Student: The target is a cupin type-2 domain-containing protein: MFVYNREIPLDDLGGGVQRKILAYSENIMSVEVHFEKGAIGSLHSHPHEQLTYVLSGSFEFTIGDETKIVNAGDVLYKQPNVMHGCVCLEKGVLLDTFTPMRKDFIK

The starting nanobody, numbered sequentially, is: QLQLVESGGGLVQAGGSMRLSCAASGSILNYPSGWHRQAPGKQRELVAAIGTGTAAYDDSVKGRFTISRDNTKNTVYLQMNSLKVEDTAVYYCARGDPRYPYGALYWGQGTQVTVSS

Predicted starting complex, target first:
Amino acid sequence: MFVYNREIPLDDLGGGVQRKILAYSENIMSVEVHFEKGAIGSLHSHPHEQLTYVLSGSFEFTIGDETKIVNAGDVLYKQPNVMHGCVCLEKGVLLDTFTPMRKDFIK
Amino acid sequence: QLQLVESGGGLVQAGGSMRLSCAASGSILNYPSGWHRQAPGKQRELVAAIGTGTAAYDDSVKGRFTISRDNTKNTVYLQMNSLKVEDTAVYYCARGDPRYPYGALYWGQGTQVTVSS
């Protein structure tokens, strides 16, 4: 399966956040999340295991009881059900990979 | 049941200072949090946002405004120094909604800040 990024429109989630659902199956999903400076990723949890690759920009991330500033090239691991949230410090893009897929993202 | 209440707005002379407060009730998380403003005839714009301890600022307010929070009071503050007439706007606080990790925010009703020359 080939997915061509420029053929996927951004879905405006509001609050300075936009999303592209890229490739997925029942067992894995890849998603881009685009943040304007100061946009918020609310503190939340989910059962899905997650990797987040910072494609661009700068973010303050909280994962569990740890808080760090991350930049382009950095990778975050979020274990199932860990609380996490962020603030975008410089306009940027995250590549989120979920296992299993986020069924709640698909209509 | 869930409320954000802004306070501290009013009339101030240019060059003055003012502190806005945003208190939350119910189950609204205190972070990440933000302040936005809307001047007459303009779109609502981000002013400042804060996570656990790091803040982001719009360039027009950097160095003059400071966002902070007090988790024991579930309150976020915006300290505004060296105020300019251009800072005149309705200021809204915003908090994340954990049901919608992105996009959906809880908003206050706003507080008017008027800076006179």

Tutor: All structures and binding effects here are computed estimates, untested by experiment.

Student: The binder's Tyr102, in CDR3, rests against target Leu13, Val17, Val33, Phe35 and Gly41. Does Y102M tend to improve or spoil binding?

Tutor: It tends to spoil predicted binding. No reliable pose emerges, but a flexible methionine may fill this hydrophobic pocket less well than an aromatic ring.

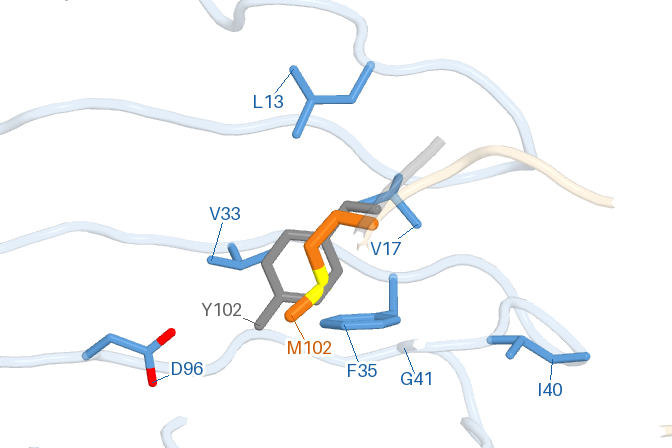
Y102M is shown with the old side chain gray, the new orange, and target residues including Val17, Val33 and Phe35 blue. In every panel, a dashed line is a polar contact in that particular model; the discussion ignores those that don't recur across predictions.

Student: Ala56 in CDR2 touches target Leu89. Does A56V bind better or worse than the start?

Tutor: Better, by prediction, so it becomes the reference. Valine keeps that contact and reaches target Lys37, probably adding useful nonpolar packing. Elsewhere, binder Tyr102 gains a hydrogen bond to target Asp96, while binder Thr52 loses one to target Thr67.

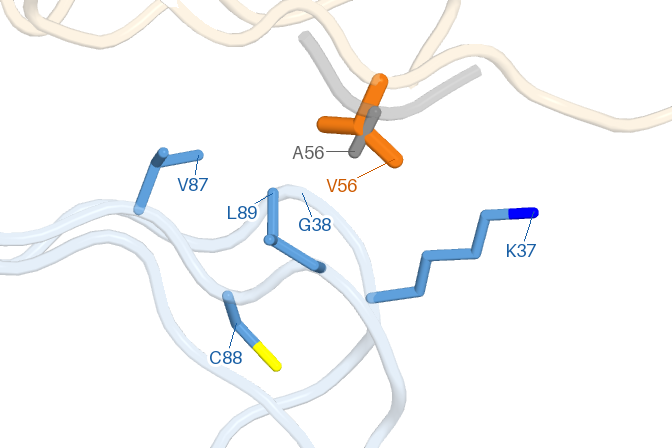
A56V is shown beside target Lys37 and Leu89.

Student: Binder Val56 now meets target Lys37 and Leu89, and binder Tyr102 occupies the pocket. Does V56P with Y102R compromise recognition?

Tutor: Yes, predicted recognition is severely compromised, with no dependable pose. Proline may distort the backbone, and arginine may bury a charge, but their effects cannot be separated.

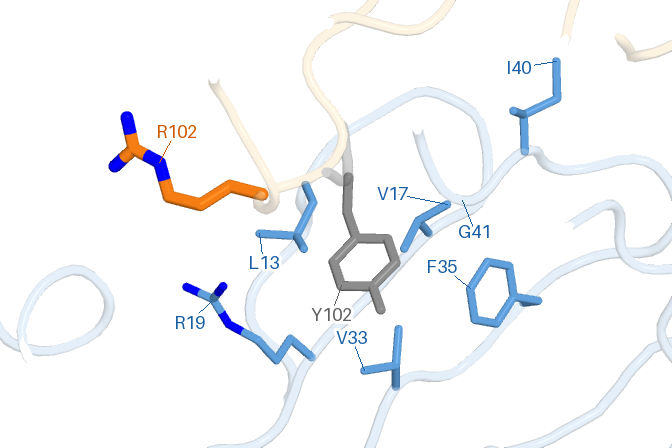
Y102R is shown among target Val17, Arg19, Val33 and Phe35.

Student: Thr54 in CDR2 hydrogen-bonds to target Glu60 through backbone and side chain, and touches target Leu89. Would T54Y bind less well than the reference?

Tutor: Yes, far less well in the model. Tyrosine keeps the backbone bond and reaches target Ile69, but loses the side-chain bond. A short hydroxyl group seems better placed for that carboxylate.

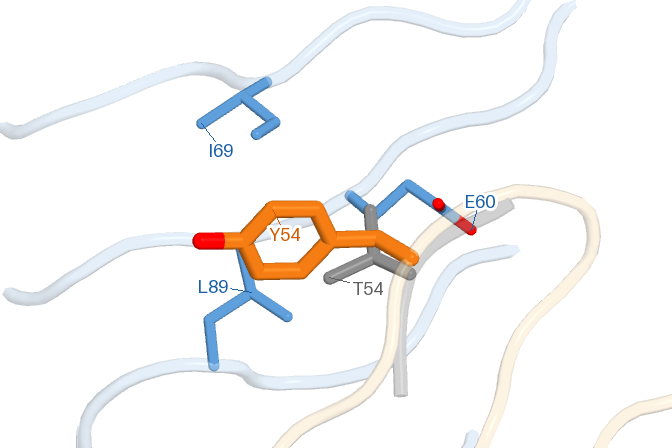
T54Y is shown with target Glu60, Ile69 and Leu89.

Student: What is the binding consequence of T54S with V56A, at the binder positions contacting target Glu60, Leu89 and Lys37?

Tutor: Reduced binding is predicted. Serine preserves threonine's contacts, whereas alanine loses target Lys37. Undoing the earlier valine gain plausibly contributes, though this step does not isolate it.

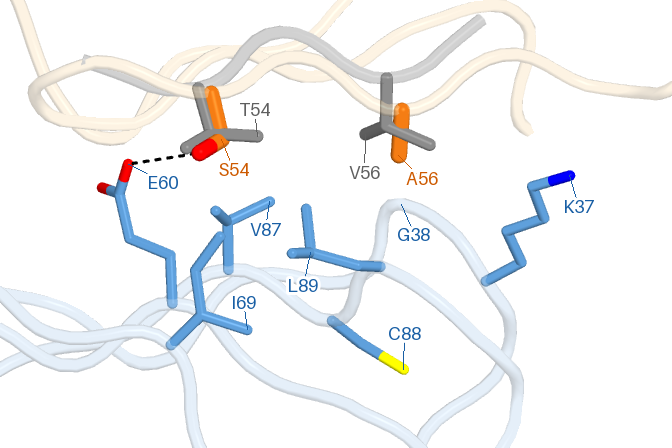
T54S and V56A are shown near target Lys37, Glu60 and Leu89.

Student: Tyr31 in CDR1 lies against target Leu43. Thr52 in CDR2 hydrogen-bonds to target Glu60 and Thr62 and touches Thr67. Is the binder worse after Y31V with T52S?

Tutor: No, it is expected to bind better, and both changes join the reference. Binder Val31 only grazes target Leu43, Ser52 adds a hydrogen bond to target Thr67, and binder Asn30 settles against target Thr62. Smaller side chains may let the loops seat better, but neither change earns the credit alone.

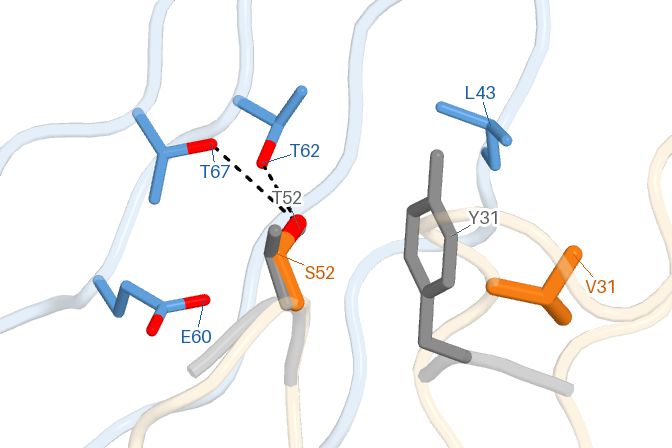
Y31V and T52S are shown with target Leu43, Glu60, Thr62 and Thr67.

Student: In CDR3, Gly103 skims target Leu13, Gly14, Gly15, Val17 and Ile40, while the binder's Leu105 leans on that Ile40. Does G103N with L105H improve or spoil binding?

Tutor: It spoils predicted binding badly. Asparagine meets target Leu13, histidine hardly reaches target Ile40, and binder Tyr102 trades target Phe35 for Phe105. Crowding, lost hydrophobic contact or both could be responsible.

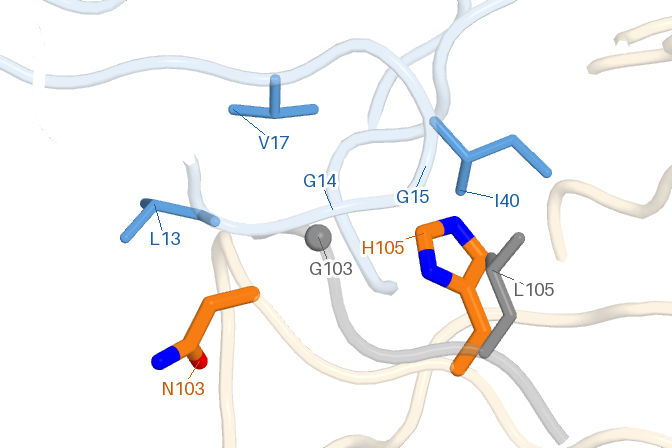
G103N and L105H are shown near target Leu13, Gly15 and Ile40.

Student: Gly53 in CDR2 makes a backbone hydrogen bond to target Glu60. If I order G53T, should I expect better or worse binding?

Tutor: Neither; the prediction is about the same, so glycine stays. Threonine adds a side-chain bond to that glutamate, but binder Ser52 loses its bonds to target Thr62 and Thr67, perhaps cancelling the gain.

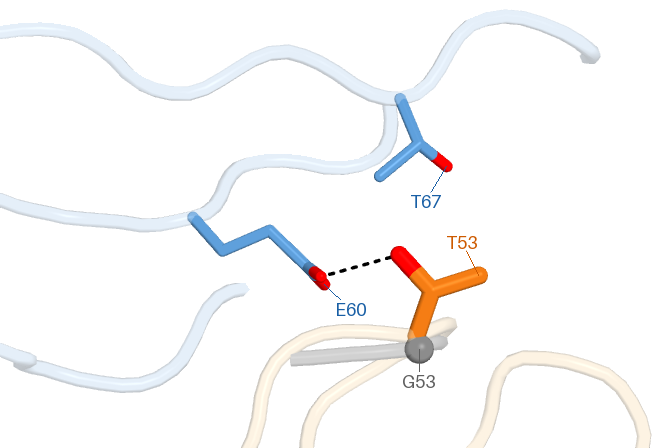
G53T is shown beside target Glu60 and Thr67.

Student: Pro98 in CDR3 only brushes target Ser42, Leu43 and His44. Does P98G compromise recognition?

Tutor: Yes, modelled recognition suffers greatly. Glycine gains a backbone hydrogen bond with target Leu43, yet the binder loses contacts with target Thr62 and Cys86. Proline probably matters by holding the loop in shape.

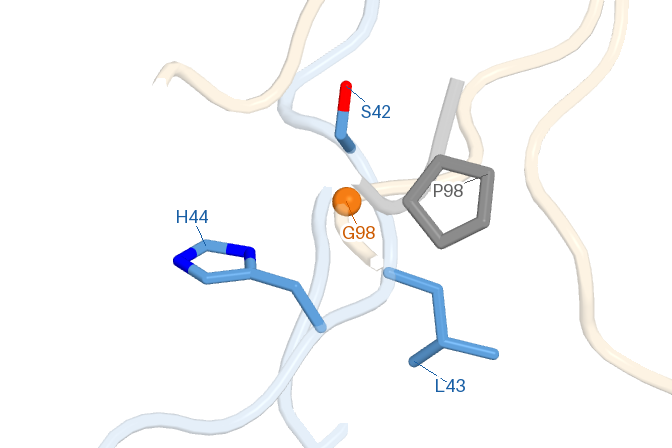
P98G is shown alongside target Ser42, Leu43 and His44.

Student: Binder Gly103 has just light contact around target Gly15 and Val17. Would G103I alone bind less well?

Tutor: Yes, much less well, the model suggests. Isoleucine presses against target Val17, while binder Asp97 and Tyr100 lose backbone hydrogen bonds to target Ser42. There seems to be little room for a side chain without disturbing CDR3.

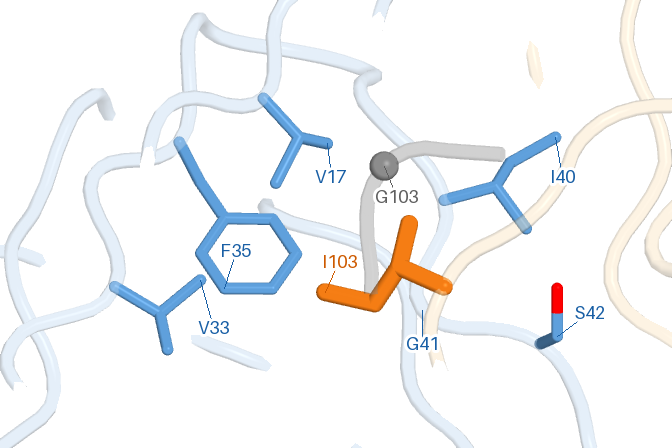
G103I is shown near target Val17, Ile40 and Ser42, with the old binder laid onto the new pose.

Student: Pro32 in CDR1 nestles against target Ile40 and Cys86. How would you summarise P32V?

Tutor: Greatly reduced predicted binding. Valine exchanges target Cys86 for Val87, and CDR3 loses hydrogen bonds to target Ser42 and Asp96. The proline ring may help position the neighbouring loops.

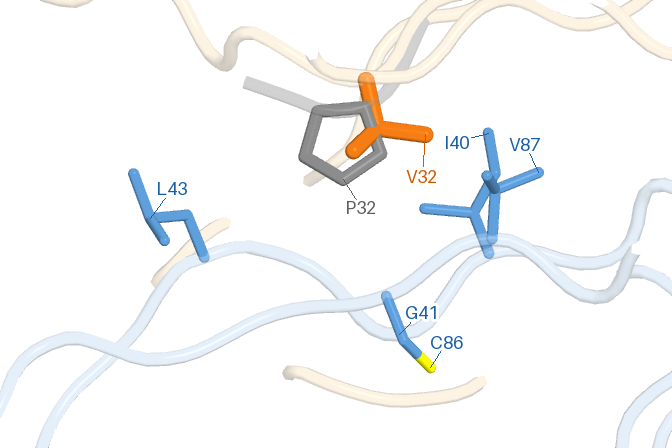
P32V is shown with target Ile40, Cys86 and Val87.

Student: Binder Ser52 bonds to target Glu60, Thr62 and Thr67, and binder Thr54 shares that glutamate. Is the binder worse after S52R with T54S?

Tutor: Yes, it is predicted to bind worse. Serine again keeps threonine's contacts, but arginine loses the hydrogen bonds to both target threonines. It may be too long for this polar patch, although the changes are not separated here.

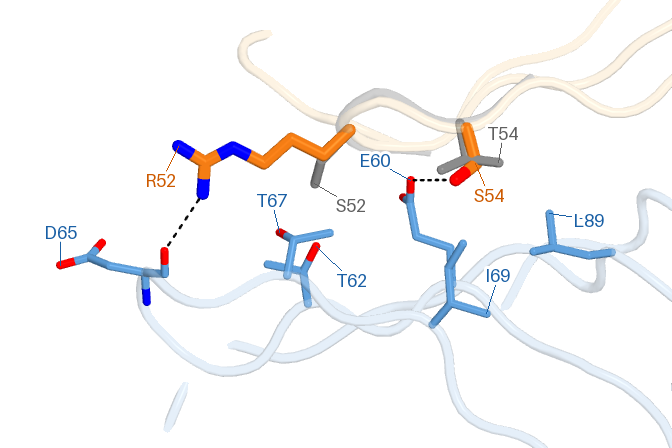
S52R and T54S are shown near target Glu60, Thr62 and Thr67.

Student: Pro101 in CDR3 pairs its backbone with that of target Ser42 and touches target His44. Does P101D tend to improve or spoil binding?

Tutor: It tends to improve computed binding and enters the reference. Aspartate keeps those contacts and, on the target, adds a hydrogen bond to His44, packing with Phe105 and a salt bridge to Arg102. These apparently outweigh repulsion from target Asp104 nearby. Binder Gly103 also gains a backbone bond with target Gly15.

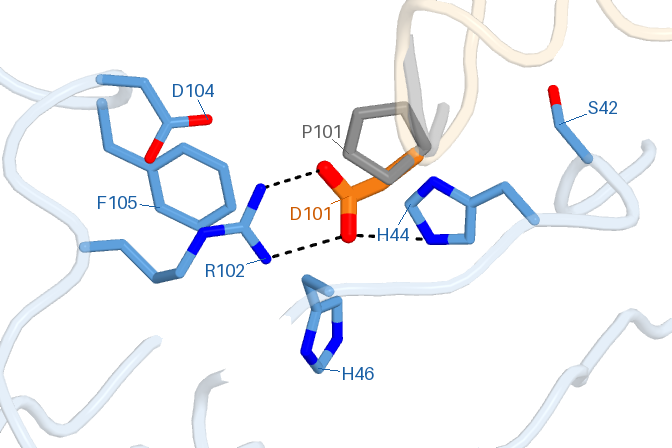
P101D is shown among target His44, Arg102, Asp104 and Phe105.

Student: With binder Asp101 engaging target His44 and Arg102, does D101K bind better or worse than the reference?

Tutor: Far worse; predicted binding drops sharply. The pose shifts, and lysine gives up all of aspartate's contacts for a hydrogen bond to target Asn81. A positive charge is probably unwelcome beside the target's arginine.

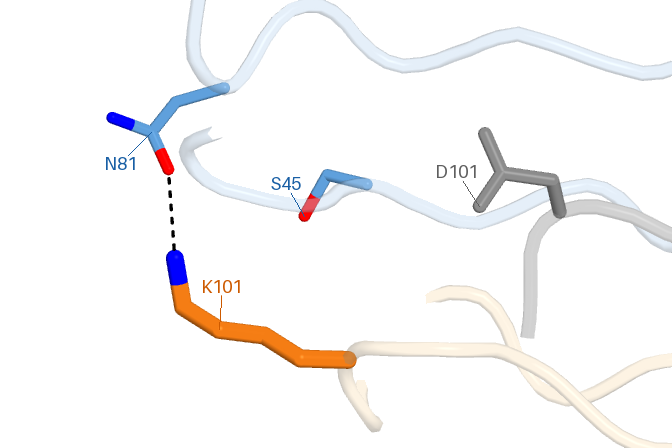
D101K is shown with target Ser45 and Asn81, the old binder superimposed on the new pose.

Student: Ala49 in CDR2 sits against target Gly38. Does A49L compromise recognition?

Tutor: Yes, predicted recognition is compromised. Leucine reaches target Ile40 and Val87 instead, binder Pro32 leaves target Cys86, and binder Gly103 switches its backbone bond from target Gly15 to Ile40. The added bulk may displace well-seated neighbours.

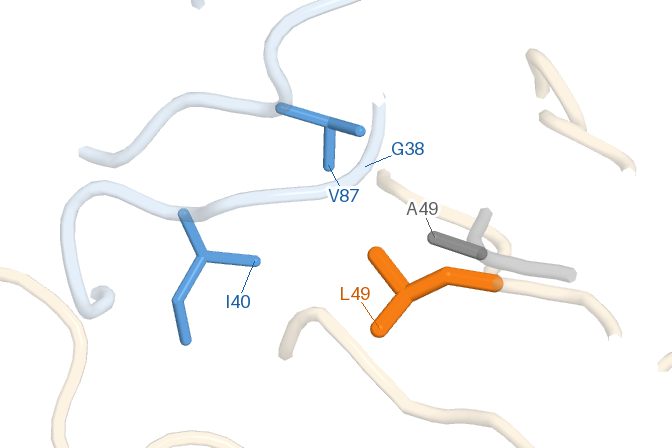
A49L is shown beside target Gly38, Ile40 and Val87.

Student: Gly51 in CDR2 scarcely contacts target Glu60 and Val87, while binder Tyr102 now lies against target Leu13, Val17, Arg19 and Val33. Would G51N with Y102I bind less well?

Tutor: Yes, far less well by prediction. Without a trustworthy pose, contacts cannot explain it. Crowding by asparagine and loss of the aromatic ring are both possible causes.

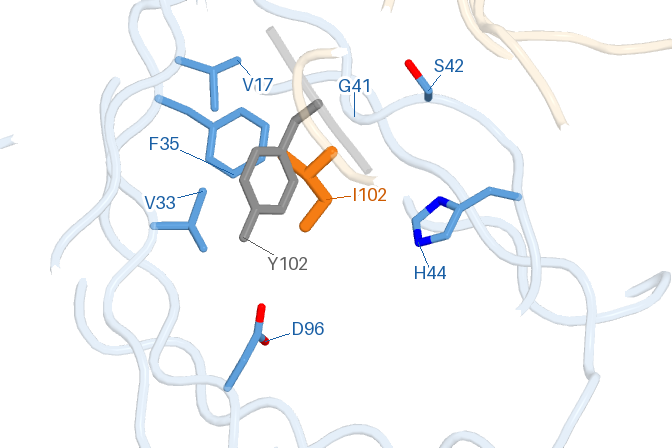
Y102I is shown among target Val17, Val33 and Phe35.

Student: Binder Thr54 still bonds to target Glu60 and touches Leu89. What is the consequence of T54S alone?

Tutor: Essentially unaltered predicted binding, so threonine stays. Serine makes the same contacts, suggesting that the hydroxyl matters more than the methyl. That points to V56A and S52R as the likelier causes of the earlier paired losses.

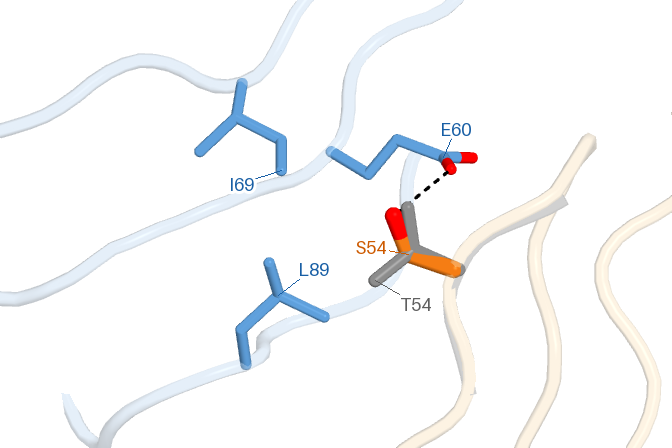
T54S is shown with target Glu60, Ile69 and Leu89.

Student: Which design is best overall?

Tutor: The one carrying Y31V, T52S, A56V and P101D, predicted to bind far better than the start: QLQLVESGGGLVQAGGSMRLSCAASGSILNVPSGWHRQAPGKQRELVAAIGSGTAVYDDSVKGRFTISRDNTKNTVYLQMNSLKVEDTAVYYCARGDPRYDYGALYWGQGTQVTVSS

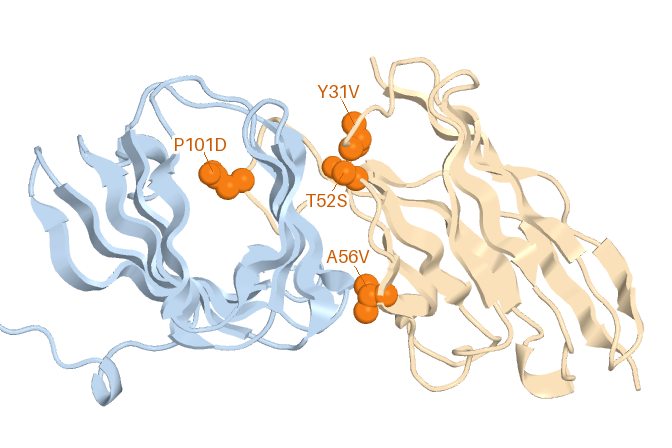
The whole final complex is shown with the target pale blue, the binder pale orange, and side chains differing from the start as orange spheres.

Student: What does this target want from a binder?

Tutor: In CDR3, the predictions favor aspartate at 101, facing target His44 and Arg102, and tyrosine at 102, in the pocket around target Val17 and Val33. Backbone hydrogen bonds to target Ser42 and Gly15 support that loop.

In CDR2, they favor small hydroxyl side chains at 52 and 54 for target Glu60, Thr62 and Thr67, and valine at 56 against target Lys37 and Leu89. The binder's Ser52 is favored over threonine only as a pair with Val31.

They also favor keeping the binder's Pro32, Pro98 and Gly103, probably for loop shape and close fit. They argue against bulk at binder positions 49, 54 and 103, and against positive charge at 101. An added contact is often a poor trade when it unsettles the contacts around it.